Interviewer: The target is a PepSY domain-containing protein from Ignavibacteria, with this sequence: MTALKTLLLLTFVCCININAQFDIDKIMTIEFSSSSQEIKNLYQNITWEEKSSERGSSLSYYDWLEPNSLRISFSFNTKNEMTIKSITNGKRNETDAKKVFEQIKALAQNKLGKKFEEKSFFGVDLKIWKSDPRFDVLLTTKDDRASLVIAKKGSLPMI

The starting binder is: METEEEREREIEENREEFSDEEDRRFIRLALSLASAIELYEKLSKGGKVNISLEEFVRRAMAQ

The two are predicted to dock like this:
Amino acid sequence: MTALKTLLLLTFVCCININAQFDIDKIMTIEFSSSSQEIKNLYQNITWEEKSSERGSSLSYYDWLEPNSLRISFSFNTKNEMTIKSITNGKRNETDAKKVFEQIKALAQNKLGKKFEEKSFFGVDLKIWKSDPRFDVLLTTKDDRASLVIAKKGSLPMI
Amino acid sequence: METEEEREREIEENREEFSDEEDRRFIRLALSLASAIELYEKLSKGGKVNISLEEFVRRAMAQ
């Protein structure tokens, strides 16, 4: 009991710090089969932003990867199927985008490995991980935006 | 390190200035580029492409 109470206290302290920090593993493990309501049930005390259009809907919230804010989004098609999970810099300016890009790059490479395709077109930088049979991961940046995009396979637009 | 109140204030300011449509446009651009690259790679393996990747992507994005 004493060791368990000590572990619980250390876990509580870590959870306070973790609740102030973005967790890429948590986002990666959310299944594309999840509904928007199931996503809301996973997180408590979140101010959710919901948007709808003729192209589908999205569910978004803000998080932190100290010292930078992030915007986390889950995008659903017109059949209410999740197709995209994204993590983007929360504050729109080029300095914050560059900082977020480097932080997310380090996390993505640690999680997904260093074997990625790297390309740059029209001022857009891309790192692409394709090894998982269920989804692709794109790390991308341009100007005042940086995003990690997790796209369900088969959802990439055809040219 | 910022307090929770300072973080909440910053988030609300960001939310008020945020454009979901601009973010969606950026993400769609990245996905379109990734799709064009993938198509080019497939065509190149078949020997069906005689232009550079950059020119192929430019043409694909211009539609």

Designer: All structures and binding outcomes here are computed predictions, with no measurements behind them.

Interviewer: How does p.Ala30Pro + p.Ile37Glu look for binding?

Designer: Very poor; predicted binding deteriorates sharply, so the starting design stays the baseline. In the binder's helix 2, Ala30 rests on the target's Thr140, and Ile37 on its Lys119 and Phe121. The variant cannot be placed reliably. Proline may disrupt the helix, and glutamate brings charge to a greasy contact, but their effects cannot be separated.

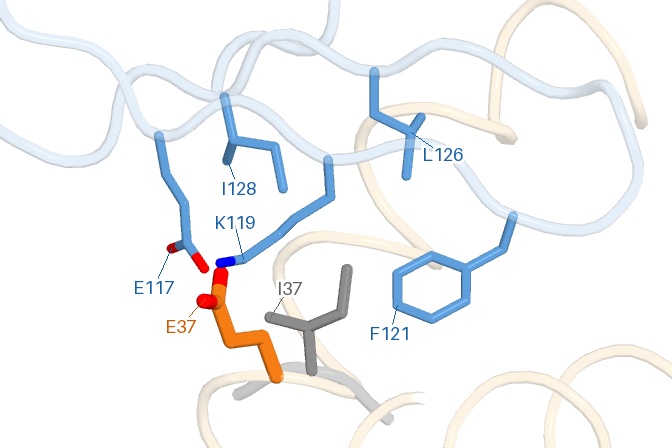
Ile37Glu, laid onto the earlier design's pose near Lys119 and Phe121, with the old side chain gray, the new one orange and target residues blue. Dashes in these pictures mark polar contacts in a single prediction; the description keeps to bonds found in a majority of the models.

Interviewer: Should I expect p.Glu10Ile + p.Phe18Gly to leave binding intact, or change it?

Designer: Change it for the better, by prediction, and this becomes the baseline. Position 10 in helix 1 keeps touching the target's Trp64, whose ring plausibly prefers isoleucine to a charged neighbour. In the following loop, Phe18 lay against the target's Arg71 and Arg92, while glycine only grazes Tyr62 and Arg71. Either substitution could account for the gain.

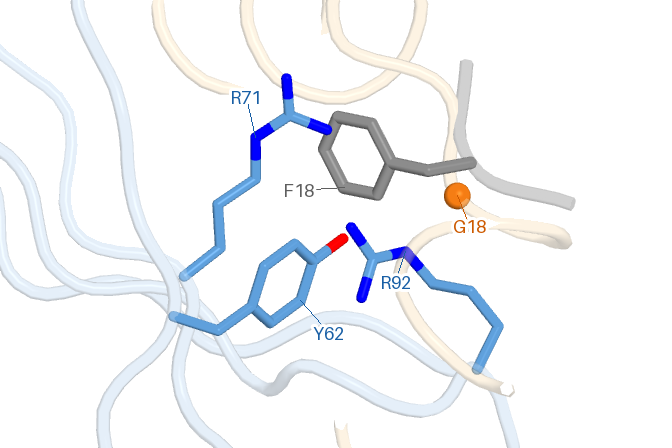
Phe18Gly with the target's Tyr62, Arg71 and Arg92.

Interviewer: Give a verdict on p.Ile11Met + p.Phe26Arg: tighter, looser, or the same?

Designer: Looser, as modelled, so both are dropped. Met11 in helix 1 keeps isoleucine's contacts with the target's Tyr62 and Trp64 and adds Asp63. In helix 2, Phe26 covered the target's Thr140, Thr141, Lys142, Arg145 and Ser147. Arginine forms a salt bridge to Asp144 and a hydrogen bond to Lys142's backbone, but gives up much of that coverage and puts positive charge beside Arg145. I suspect this costs more, though the trial doesn't isolate it.

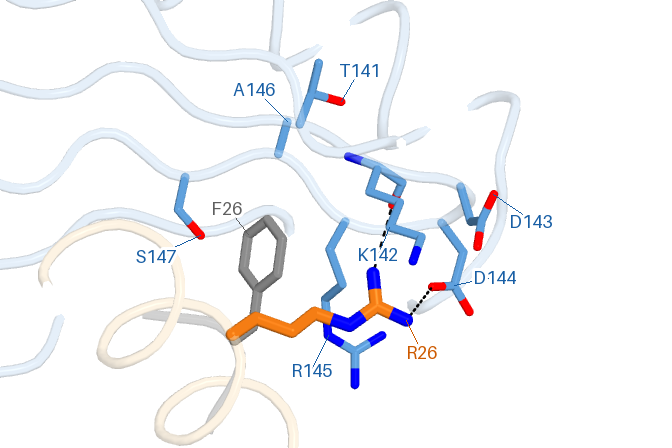
Phe26Arg with the target's Lys142, Asp144 and Arg145.

Interviewer: If the binder carried p.Glu17Asp + p.Leu53Gly + p.Arg58Gln, would binding get stronger?

Designer: No, it is predicted to weaken, and the baseline stands. Position 17 in helix 1 has no lasting target contact either way, and position 58 in helix 3 still meets the target's Phe122. Nearby, the binder's Leu53 leaned on the target's Lys119 and Phe121, whereas glycine hardly reaches Phe121. Glycine also favors helices less, making it the likeliest cause.

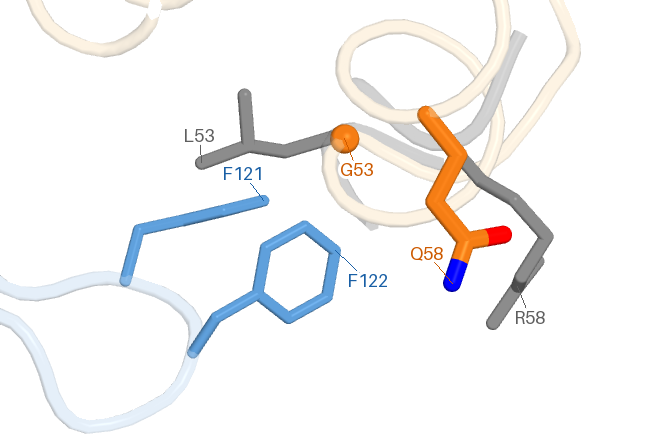
Leu53Gly and Arg58Gln by the target's Phe121 and Phe122, with the old binder laid onto the new pose.

Interviewer: How would you characterise the impact of p.Leu33Ala on the bound state?

Designer: The modelled bound state is destabilised, so leucine stays. From helix 2, it reaches the target's Phe122, Val124 and Leu126, while alanine touches only Phe121. The binder's Leu53 also loses contact with Phe121. This hydrophobic patch appears to need more bulk than a methyl group supplies.

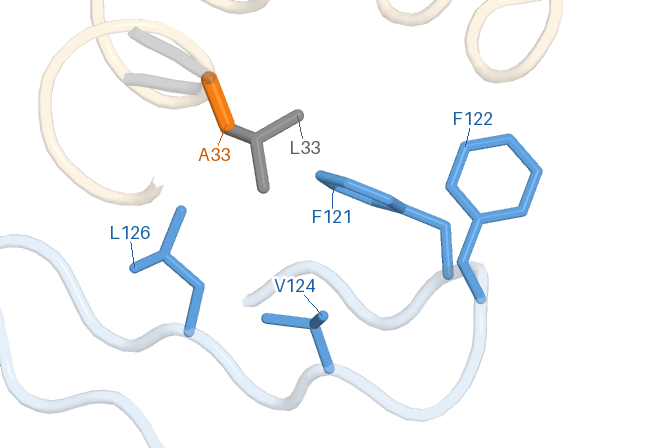
Leu33Ala with the target's Phe121, Phe122, Val124 and Leu126.

Interviewer: How does p.Asp20Leu look for binding?

Designer: Unremarkable, with predicted binding about the same, and it isn't kept. Asp20 in helix 2 has a salt bridge to the target's Arg71 and a hydrogen bond to its Ser58. Leucine loses these but still lies against Lys51 and Arg71. Nonpolar contact with their long side chains may compensate.

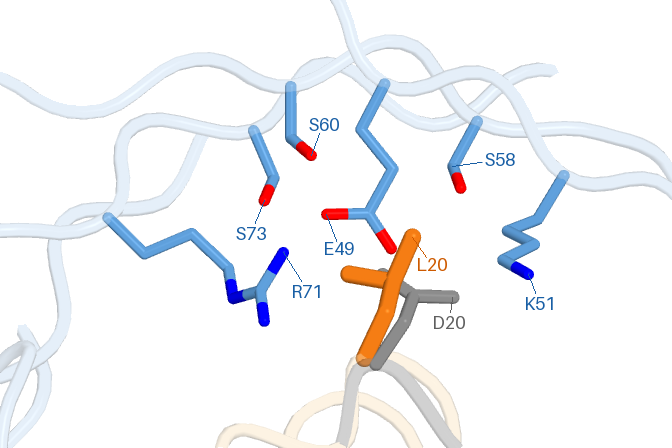
Asp20Leu with the target's Lys51, Ser58 and Arg71.

Interviewer: Should I expect p.Asn14Asp to leave binding intact, or change it?

Designer: Expect a change for the better; Asp14 joins the baseline. Both side chains, from helix 1, hydrogen-bond to the target's Ser69 and touch its Gly90 and Lys91, so the contacts don't explain the gain. A negative charge near Lys91 may help, although no salt bridge appears in this model.

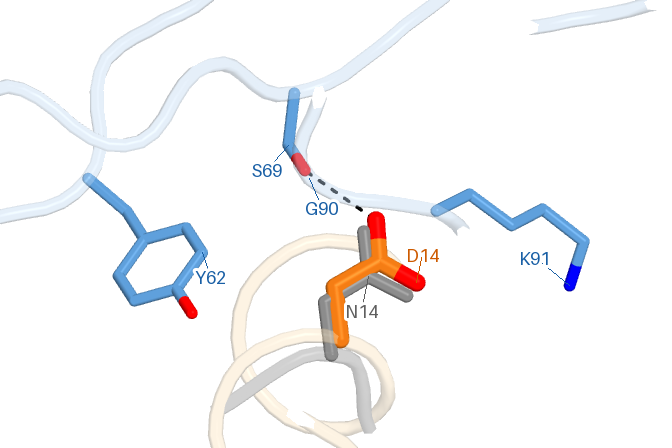
Asn14Asp with the target's Ser69, Gly90 and Lys91.

Interviewer: What's the verdict on p.Met1Pro + p.Ala34Tyr + p.Ala36Leu: tighter, looser, or the same?

Designer: Tighter, by prediction, and all three enter the baseline. Neither position 1 at the terminus nor position 36 in helix 2 holds a target contact, before or after. Also in helix 2, Ala34 touched only the target's Leu138; tyrosine extends to Ile128 and Asp136, hydrogen-bonding to the latter. Filling that space is the most plausible explanation, though the credit may be shared. The binder's Asp14 now also forms a salt bridge with the target's Lys91.

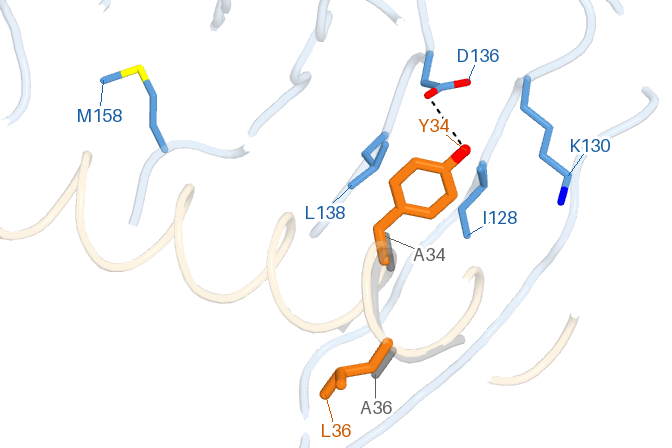
Ala34Tyr and Ala36Leu with the target's Ile128, Asp136 and Leu138.

Interviewer: With p.Glu2Asn, would binding get stronger?

Designer: No, predicted binding stays about the same, and the baseline keeps Glu2. That terminal residue sits near the target's Glu66, a like charge. Asparagine removes the mismatch, hydrogen-bonds to Glu66 and touches Trp64. Contacts made by a potentially mobile chain end may simply be worth little.

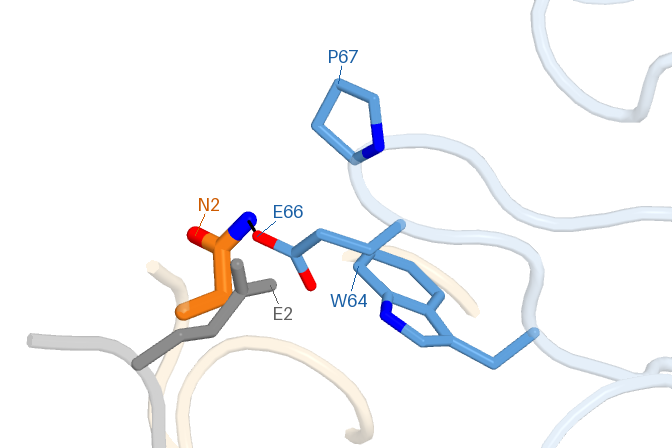
Glu2Asn with the target's Trp64 and Glu66.

Interviewer: How would you characterise the impact of p.Asp23Gly + p.Ile27Lys?

Designer: The predicted bound state is severely destabilised, and neither is kept. Asp23 in helix 2 forms salt bridges with the target's Arg71, Arg92 and Arg145; glycine merely brushes Arg145. A turn along, Ile27 sat on the target's Val149, whereas lysine hydrogen-bonds to Ser86. The variant removes a counter-charge from an arginine cluster and swaps a hydrophobic contact for more positive charge. Either could be costly.

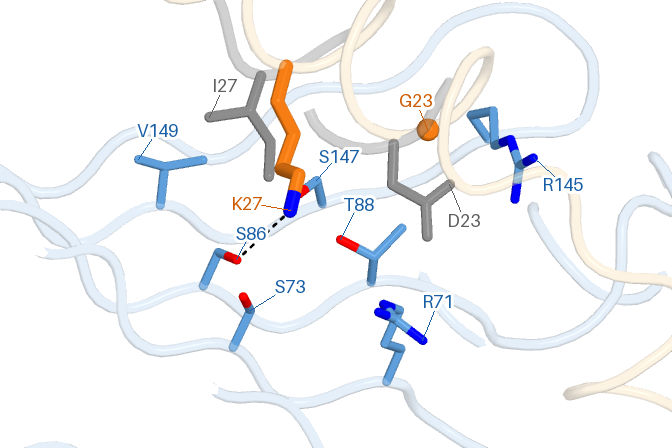
Ile27Lys and Asp23Gly with the target's Arg71, Ser86, Arg145 and Val149.

Interviewer: How does p.Glu2Leu look for binding?

Designer: Essentially unchanged in the prediction, so the baseline holds. Leucine ends the like-charge pairing with the target's Glu66, touches its Trp64 and hydrogen-bonds to Glu66 through the backbone. With acidic, neutral polar and hydrophobic residues faring alike, this terminal position seems to matter little.

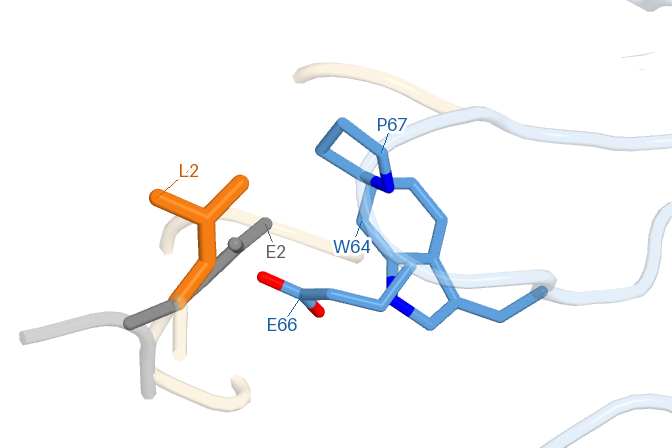
Glu2Leu with the target's Trp64 and Glu66.

Interviewer: Should I expect p.Arg58Ala to leave binding intact, or change it?

Designer: Leave it intact, as computed; it isn't carried forward. Arg58 in helix 3 lies against the target's Phe122, which alanine scarcely reaches. That contact seems dispensable, perhaps because the binder's Val57 and Met61 also cover the ring.

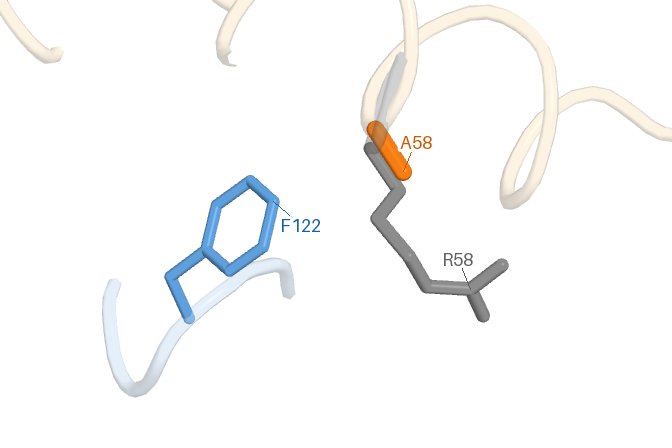
Arg58Ala with the target's Phe122.

Interviewer: Give a verdict on p.Arg24Glu + p.Tyr34Phe: tighter, looser, or the same?

Designer: About the same, by prediction, and the baseline stays. In helix 2, position 24 trades a hydrogen bond to the target's Ser58 for a salt bridge to its Arg55. Phe34 loses the hydrogen bond to the target's Asp136 but still touches it, Ile128 and Leu138, and adds Leu156. The ring may matter more than the hydroxyl, though the substitutions could offset each other.

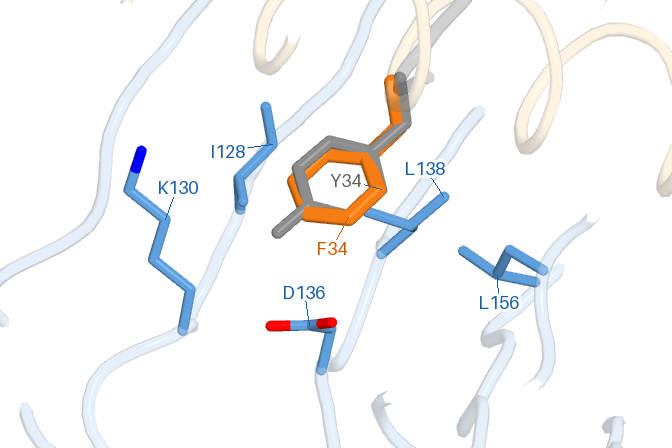
Tyr34Phe with the target's Ile128, Asp136, Leu138 and Leu156.

Interviewer: If the binder carried p.Glu2Leu + p.Met61Leu, would binding get stronger?

Designer: No, modelled binding stays about level, and neither is adopted. Leu2 again replaces the like-charge pairing with contacts to the target's Trp64 and Glu66. At the end of helix 3, Leu61 meets the target's Phe122 as methionine did, although the binder's Val57 loses touch with it. Since Leu2 alone was neutral, either hydrophobic residue seems adequate at 61.

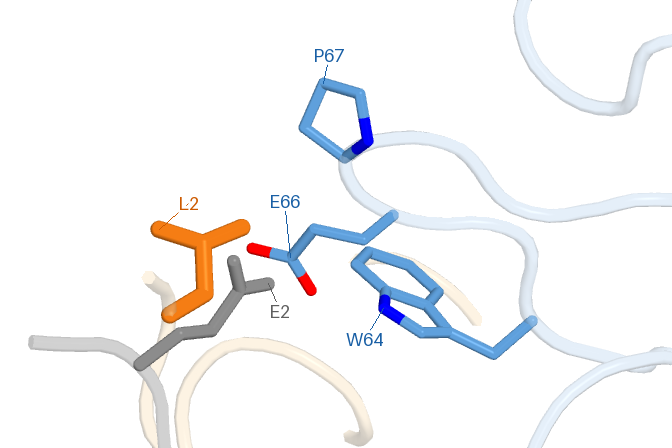
Glu2Leu with the target's Trp64 and Glu66.

Interviewer: How would you characterise the impact of p.Asp14Tyr + p.Arg28Gln on the bound state?

Designer: It is greatly destabilised in the model, so both are dropped. Tyr14 in helix 1 touches the target's Trp64, Ser69 and Lys91, but lacks aspartate's hydrogen bond to Ser69 and salt bridge to Lys91. In helix 2, Arg28 lay against the target's Met158 and Ile159, near the like-charged Arg55; glutamine only skims Ile84. A bulky ring may fit poorly where small polar residues sat, but this trial alone cannot assign the loss.

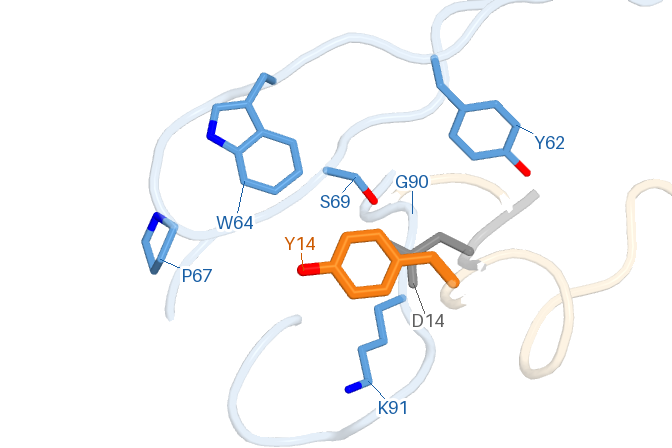
Asp14Tyr with the target's Trp64, Ser69, Gly90 and Lys91.

Interviewer: How does p.Arg28Gln + p.Glu54Phe look for binding?

Designer: Predicted binding is about unchanged, and so is the baseline. Gln28 again leaves the target's Met158 and Ile159 and just grazes Ile84. Position 54 in helix 3 touches the target's Phe121 with either side chain. Unless Phe54 masks a loss, Gln28 is tolerated, which points to Tyr14 as the problem in the previous trial.

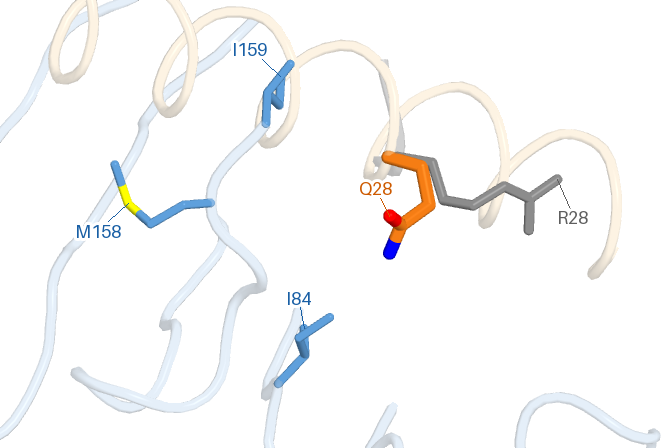
Arg28Gln with the target's Ile84, Met158 and Ile159.

Interviewer: Which design comes out best overall?

Designer: The one carrying p.Met1Pro + p.Glu10Ile + p.Asn14Asp + p.Phe18Gly + p.Ala34Tyr + p.Ala36Leu. It is predicted to bind far better than the start, with a confidently modelled interface. Its sequence is: PETEEERERIIEEDREEGSDEEDRRFIRLALSLYSLIELYEKLSKGGKVNISLEEFVRRAMAQ

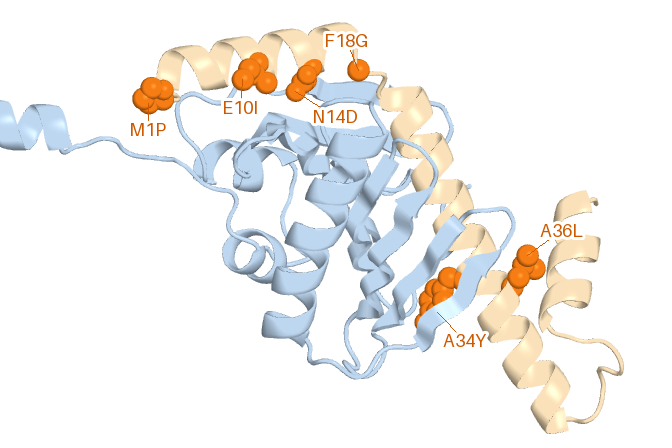
The final complex, with the target pale blue, the binder pale orange and side chains that differ from the start as orange spheres.

Interviewer: What does this target want from a binder?

Designer: The predictions favor a helix 2 with a largely hydrophobic face against the target's strands. The clearest case is the binder's Leu33, by the target's Phe121 and Val124. Combined substitutions also support Phe26 by the target's Thr140 and Arg145, Ile27 on its Val149, and an aromatic residue at 34 over its Ile128 and Leu138. The binder's Ile37 and Leu53 appear to help cover the target's Phe121.

Basic patches seem to suit small acidic residues: the binder's Asp14 by the target's Ser69 and Lys91, and probably Asp23 among its Arg71, Arg92 and Arg145. The binder's Ile10, on the target's Trp64, is favored together with Gly18 in the loop. Binder positions 2, 20, 58 and 61, and probably 24, 28 and 54, tolerate the alternatives tried.

The predictions argue against shrinking Leu33 and, less directly, against tyrosine at 14, proline or glycine within the contacting helices, and charges in place of Phe26, Ile27 or Ile37.